A minibinder against a 4'-phosphopantetheinyl transferase domain

The target is a 4'-phosphopantetheinyl transferase domain-containing protein from Thalassospira alkalitolerans. The site combines exposed strand backbone, which needs hydrogen-bond partners, with greasy side chains and several arginines, so a binder faces polar and nonpolar chemistry side by side. All structures and outcomes here are computed predictions and may not reflect real binding.

The target sequence: MLGDLGRRIWVGVDIETVREASGRSVVVCNGVRYCASISHSRDLVAVAISTRPGGMIGIDIEYRDPNRDIDALSRWLFDGDANGRDFYQGWCNYEAAFKATGQTDPVAQSQAEVIAIATMDEFSGSLARI

The starting binder, 71 residues long: MIKKIEVDEIIIIGNKDDEEVYIKIAMEEKSKEEPGEYEIEAEDGKYRAKYEIIDNNLYQTLEKIEEVEEQ

Predicted structure:
Amino acid sequence: MLGDLGRRIWVGVDIETVREASGRSVVVCNGVRYCASISHSRDLVAVAISTRPGGMIGIDIEYRDPNRDIDALSRWLFDGDANGRDFYQGWCNYEAAFKATGQTDPVAQSQAEVIAIATMDEFSGSLARI
Amino acid sequence: MIKKIEVDEIIIIGNKDDEEVYIKIAMEEKSKEEPGEYEIEAEDGKYRAKYEIIDNNLYQTLEKIEEVEEQ
Repeated sequence: MLGDLGRRIWVGVDIETVREASGRSVVVCNGVRYCASISHSRDLVAVAISTRPGGMIGIDIEYRDPNRDIDALSRWLFDGDANGRDFYQGWCNYEAAFKATGQTDPVAQSQAEVIAIATMDEFSGSLARI
Repeated sequence: MIKKIEVDEIIIIGNKDDEEVYIKIAMEEKSKEEPGEYEIEAEDGKYRAKYEIIDNNLYQTLEKIEEVEEQ
């Protein structure tokens, strides 16, 4: 039955992952292309795969290093107004939206819905989708 | 009858050393009958998988719990 435990994952399944110039990944499964996005941080990987026809997605995860100096990046990310802002969640949102849209412009990025995703406690994460 | 839940996106979180296996598991499990915890046997060992459905997205958290014995 589908979803059952067992040793059948690789039989008849030909999978290849290709990274496009936009930074977006594509998973090719038995000749069918799926839009994908991959992010690594420390020992974790996060992978998003869209099953929607023509779906566009981005994913980003970040370890919330308490000892990292984030002040300059946070000021850049929040256009100088970084007080009270969560740098790691904001960075994940930006990166995920960039991966989904291929755009750095905030208006263009607004095409994507960006949502926080559940990760380990020490990580932030975001999914962006169109 | 058993109803499969189709999802818009599959989100996989796990150890980076097992990324290729995670992608293969995800493509085999594109839809899910019920959220929950499962044990999945793969060619390189066993994994505990937690599946949740949030806003029509399938979240898959994987932890390798057993390595394949050496040849």

The binder's first strand pairs with the target backbone at V45, V47, I49 and T51, and its first helix lies against target I15, V27 and neighbouring residues. Each variant is compared with the parent, the best design so far, whose side-chain choices it otherwise inherits.

Variant I10Y/I40V has lower predicted affinity than the parent. On the first strand, Y10 keeps the backbone bond to target I49 and the packing on T51. On the second, the shorter V40 loses its hold on target I9, and elsewhere binder K30 loses its hydrogen bond to target Y34. Either swap could be responsible.

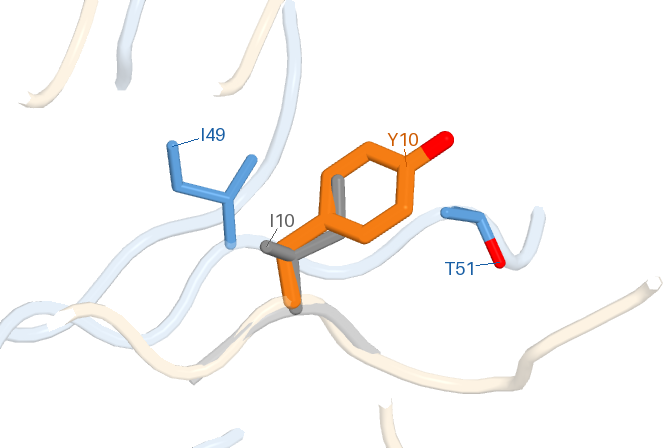
I10Y beside target I49 and T51, with the old side chain gray, the new one orange and target residues blue. Throughout, dashed lines are the polar contacts of just the one model drawn; a bond that most other predictions lack is treated as absent in the text.

Carrying E9Q/E43K/Y59F, the binder is predicted to attach far less firmly, and has no reliable pose. In the parent, first-strand E9 forms salt bridges with target R52 and R129, loop residue E43 rests on target W10, and fourth-strand Y59 on target I117. Neutral glutamine cannot make those salt bridges, which is one plausible cause.

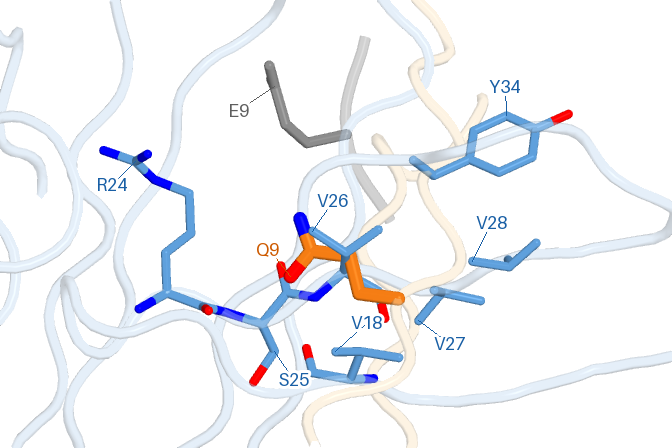
E9Q laid onto the parent's pose, with target residues including R24, V27 and Y34.

Compared with the parent, D8M/E41L shows a large loss of predicted affinity, and its placement is uncertain. Binder D8, just before the first strand, bonds to target T51 and lies against R52, while second-strand E41 only grazes target G6, R7 and I9. Both swaps remove an acid near an arginine, probably sacrificing favourable electrostatics.

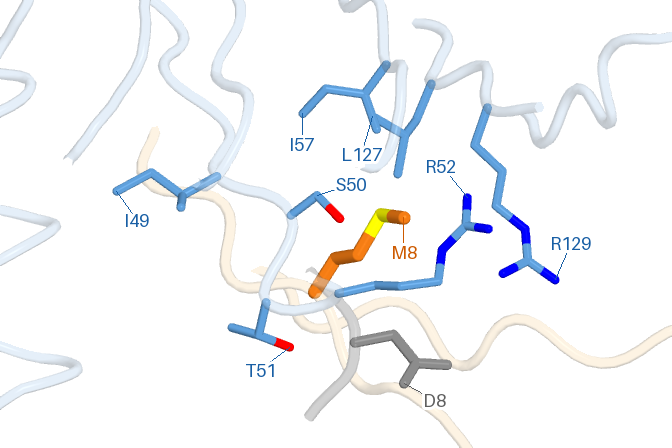
D8M with target residues including T51, R52 and R129.

For E9W/E43V, modelled affinity falls sharply, with no trustworthy pose. Tryptophan puts a bulky neutral ring where E9 pairs with two target arginines, and valine shortens the side chain that meets target W10. The same two positions have changed together again, so their effects remain entangled.

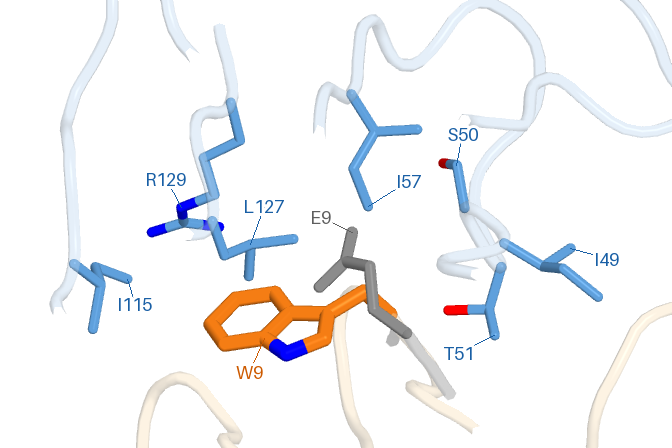
E9W with target residues including S50, I57 and R129.

With K24F/E29L/Y59L, the binder is expected to hold less firmly. On the helix, F24 keeps the lysine's contacts with target W10 and I15 and adds I9, while position 29 makes no steady contact before or after. L59 loses target I117, and binder K16 lets go of target R42. These losses may outweigh the extra aromatic packing.

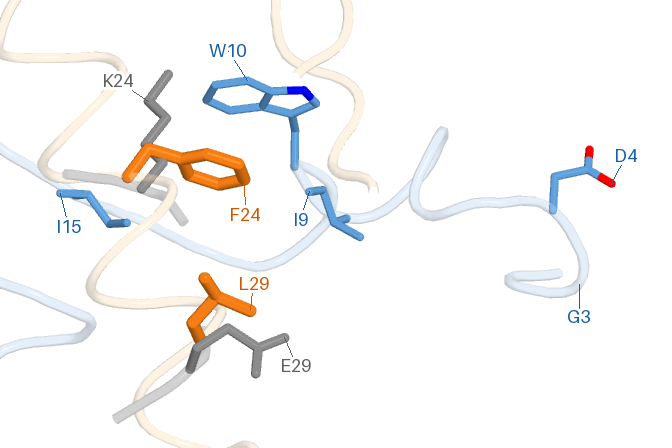
K24F and E29L with target residues including I9, W10 and I15.

Relative to the parent, M27K/E41N loses much of its predicted affinity and cannot be placed with confidence. Binder M27 reaches from the helix into a hydrophobic patch of target I15, V27, C29, Y34 and I49, where burying a lysine's charge should be costly. The peripheral E41 also loses its charge, so methionine is only the likelier explanation.

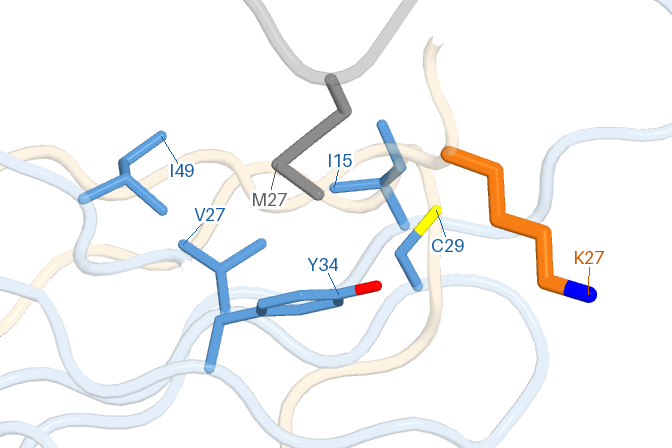
M27K laid onto the parent's pose, with target I15, V27, C29, Y34 and I49.

Variant K24L/E28N/K30L lowers the computed affinity. The pose shifts, and L24 meets target I9 instead of W10 and I15. Binder N28 gives up the glutamate's packing on target I9, and L30, in the following loop, cannot hydrogen-bond to target Y34. Making this stretch greasier and less charged apparently does not seat it better.

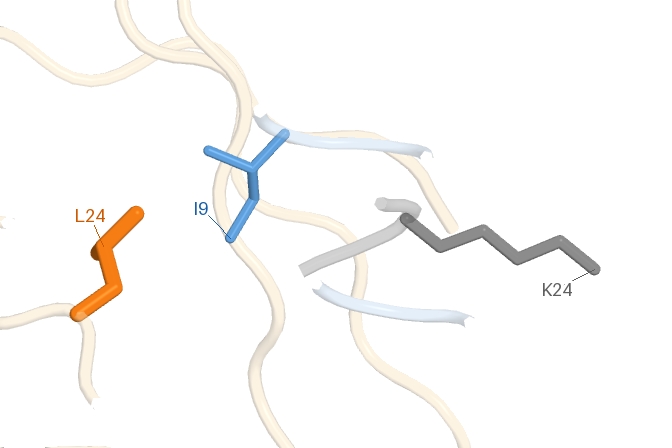
K24L near target I9, with the old binder laid onto the new pose.

Bearing G14Y/Y38F, the binder is predicted to grip far more weakly, with no dependable pose. G14 ends the first strand with a backbone bond to target V45, whereas second-strand Y38 merely brushes target G3. A ring in place of glycine could well crowd the strand pairing, though this is not isolated.

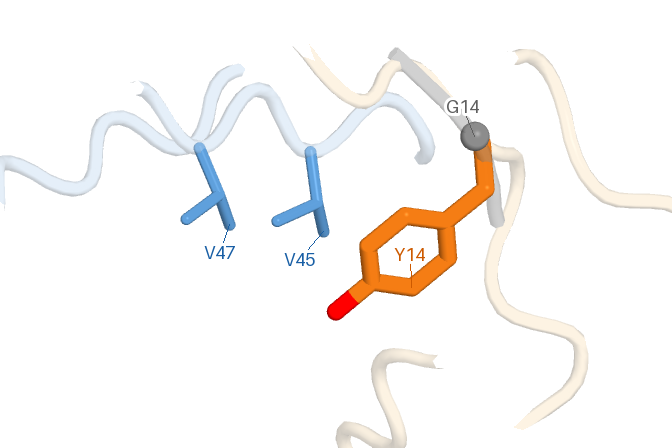
G14Y beside target V45 and V47.

Against the parent, I40V/A42D shows a steep drop in predicted affinity and no settled pose. Both sit on the second strand, I40 against target I9 and A42 just within reach of I9 and W10. The earlier variant with I40V kept a pose, so suspicion falls on placing aspartate beside these nonpolar groups.

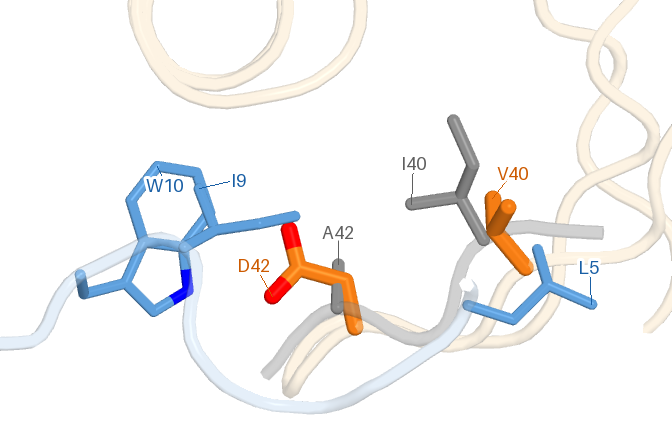
I40V and A42D laid onto the parent's pose, with target L5, I9 and W10.

For K4D/I11Q, expected affinity is much lower, and the binder's position is unresolved. K4, in the opening loop, has no steady contact, but I11 packs from the first strand onto target L127. Polar glutamine is probably a poor partner for that leucine.

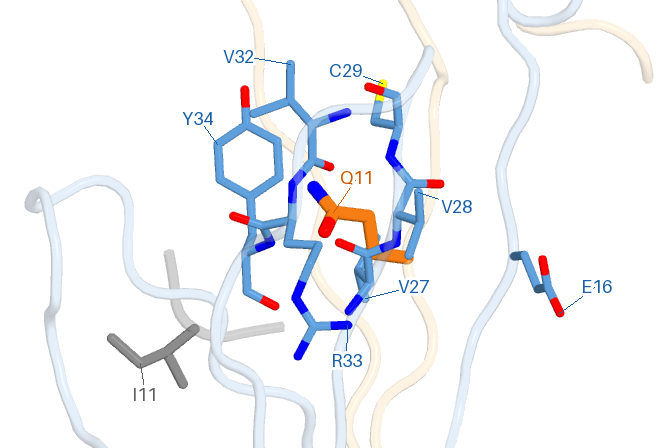
I11Q laid onto the parent's pose, with target residues including V27, C29 and Y34.

Carrying K32I/D44N/T61Y, the binder is predicted to attach more firmly, and this becomes the parent. Loop positions 32 and 44 make no steady contact either way. On the fourth strand, tyrosine reaches the backbone of target A118 and forms a hydrogen bond that threonine does not. That is the most visible reason, although no swap is tested alone, and the bond from binder K30 to target Y34 disappears.

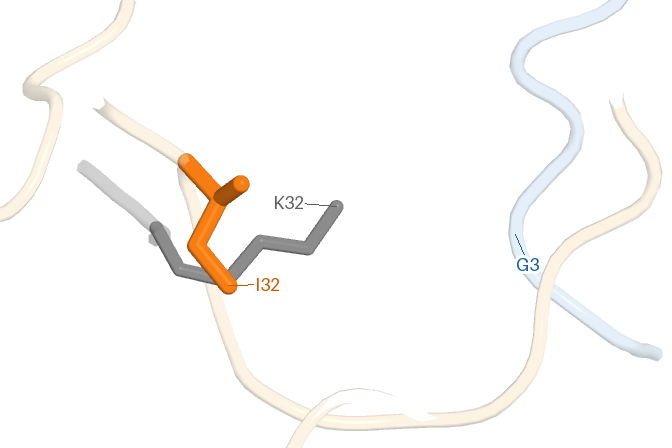
K32I with target G3.

Compared with this parent, I12Q/A42S shows a loss of modelled affinity. Q12 keeps the first strand's backbone bond to target V47 and packs on M1, L5 and V47, while S42 trades a glancing contact with target I9 for a hydrogen bond to E113. These contacts belong to a different pose, suggesting that the polar swaps unsettle the original fit.

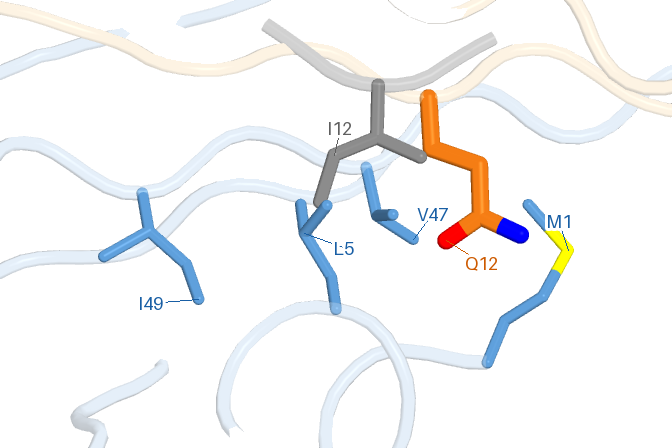
I12Q with target M1, L5, V47 and I49.

Variant E19N/I25D/E43L has far lower predicted affinity. Helix residue E19 hydrogen-bonds to target H40 and packs on I38 and V45; the shorter asparagine keeps only V45. Binder D25 loses a slight contact with target I9, and L43 leaves target W10. The pose shifts and binder K16 releases target R42, so the damage looks distributed.

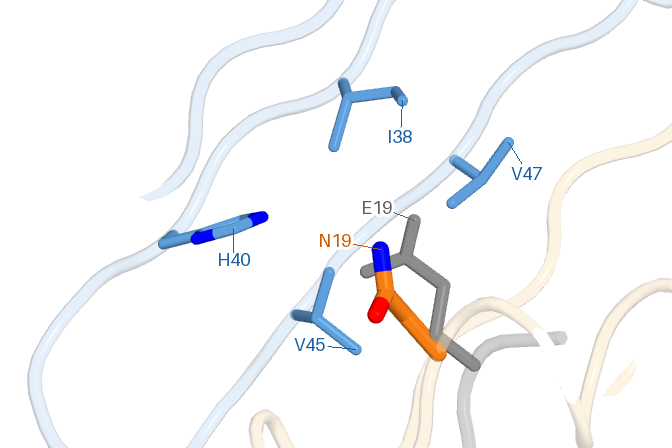
E19N with target I38, H40, V45 and V47.

With K4L/E9R, the binder is expected to attach much less firmly, and no pose is convincing. Leucine removes a like-charge approach to target R8, which ought to be harmless or helpful. Arginine at binder position 9, however, faces target R52 and R129, presumably turning attraction into repulsion. This points to the acid at 9, since E43 is untouched this time.

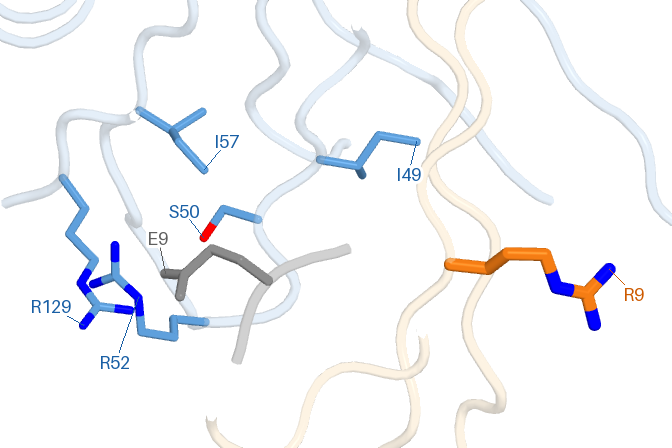
E9R laid onto the parent's pose, with target residues including R52, I57 and R129.

Relative to the parent, K16I/E29Y suffers a large loss of computed affinity. From the loop after the first strand, K16 bonds to the backbone of target R42 and D43 and packs on both, as well as V45. Isoleucine only skims V45, Y29 finds no steady partner, and the pose shifts. The long, hydrogen-bonding lysine appears to fasten this end of the strand.

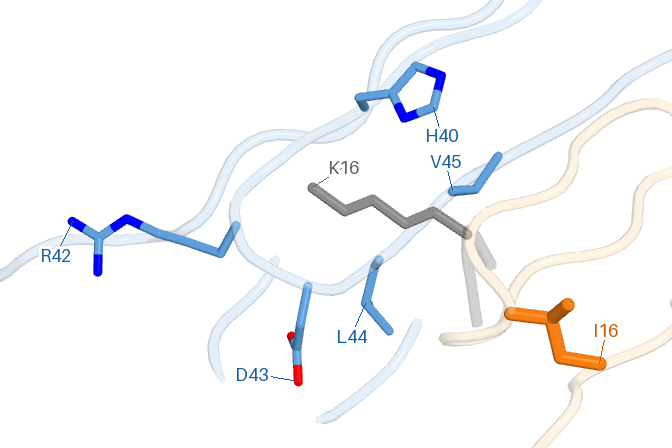
K16I with target H40, R42, D43, L44 and V45.

For D8S/K16H/N57W, predicted affinity is greatly reduced, and the pose is uncertain. Serine removes the acid beside target R52, histidine lacks the lysine's reach toward target R42, and tryptophan replaces the fourth-strand asparagine that hydrogen-bonds to target R129. Any of the three could matter.

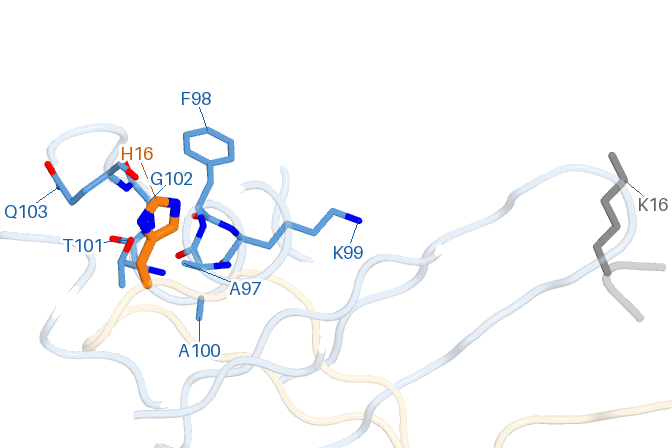
K16H laid onto the parent's pose, with target residues A97 through Q103.

Bearing S31G/V68L, the binder is predicted to hold more firmly, and both swaps are kept. Neither loop position touches the target steadily before or after, so their contacts do not explain the gain. Glycine may let the loop after the helix settle differently, but that is conjecture.

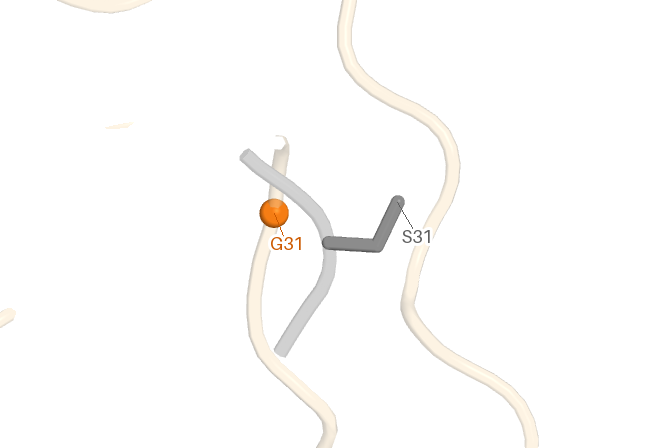
S31G, with no target residue close enough to be drawn.

The best design overall carries S31G/K32I/D44N/T61Y/V68L. Its predicted binding is far better than that of the start, and its interface is modelled with confidence. It also shows binder E33 and E41 forming salt bridges with target R7 and R8, respectively, and binder E39 pairing with the backbone of R7.

Its sequence: MIKKIEVDEIIIIGNKDDEEVYIKIAMEEKGIEEPGEYEIEAENGKYRAKYEIIDNNLYQYLEKIEELEEQ

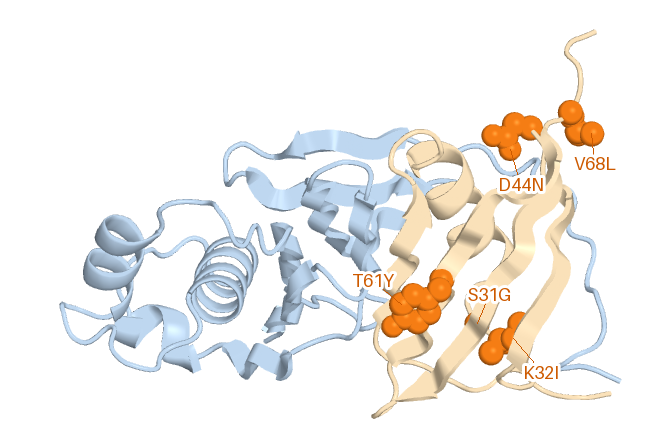
The final complex, target pale blue and binder pale orange, with side chains that differ from the start as orange spheres.

The predictions favor a binder whose residues 8 to 14 pair along target V45 to T51, with acids at 8 and especially 9 facing the arginines, hydrophobic side chains at 10 to 13, and glycine at 14. Beyond the strand, they favor lysine at 16 for the target's R42–D43 backbone, glutamate at 19 for target H40, methionine at 27 for the hydrophobic patch, and isoleucine at 40 for target I9. Tyrosines at 59 and 61 extend the interface to target I117 and A118. Because swaps come in groups, each preference is an inference. The modelled results argue against removing acids near the arginines, putting charged or polar groups on the greasy patches, crowding the paired strand, or trading hydrogen-bonding side chains for purely hydrophobic ones.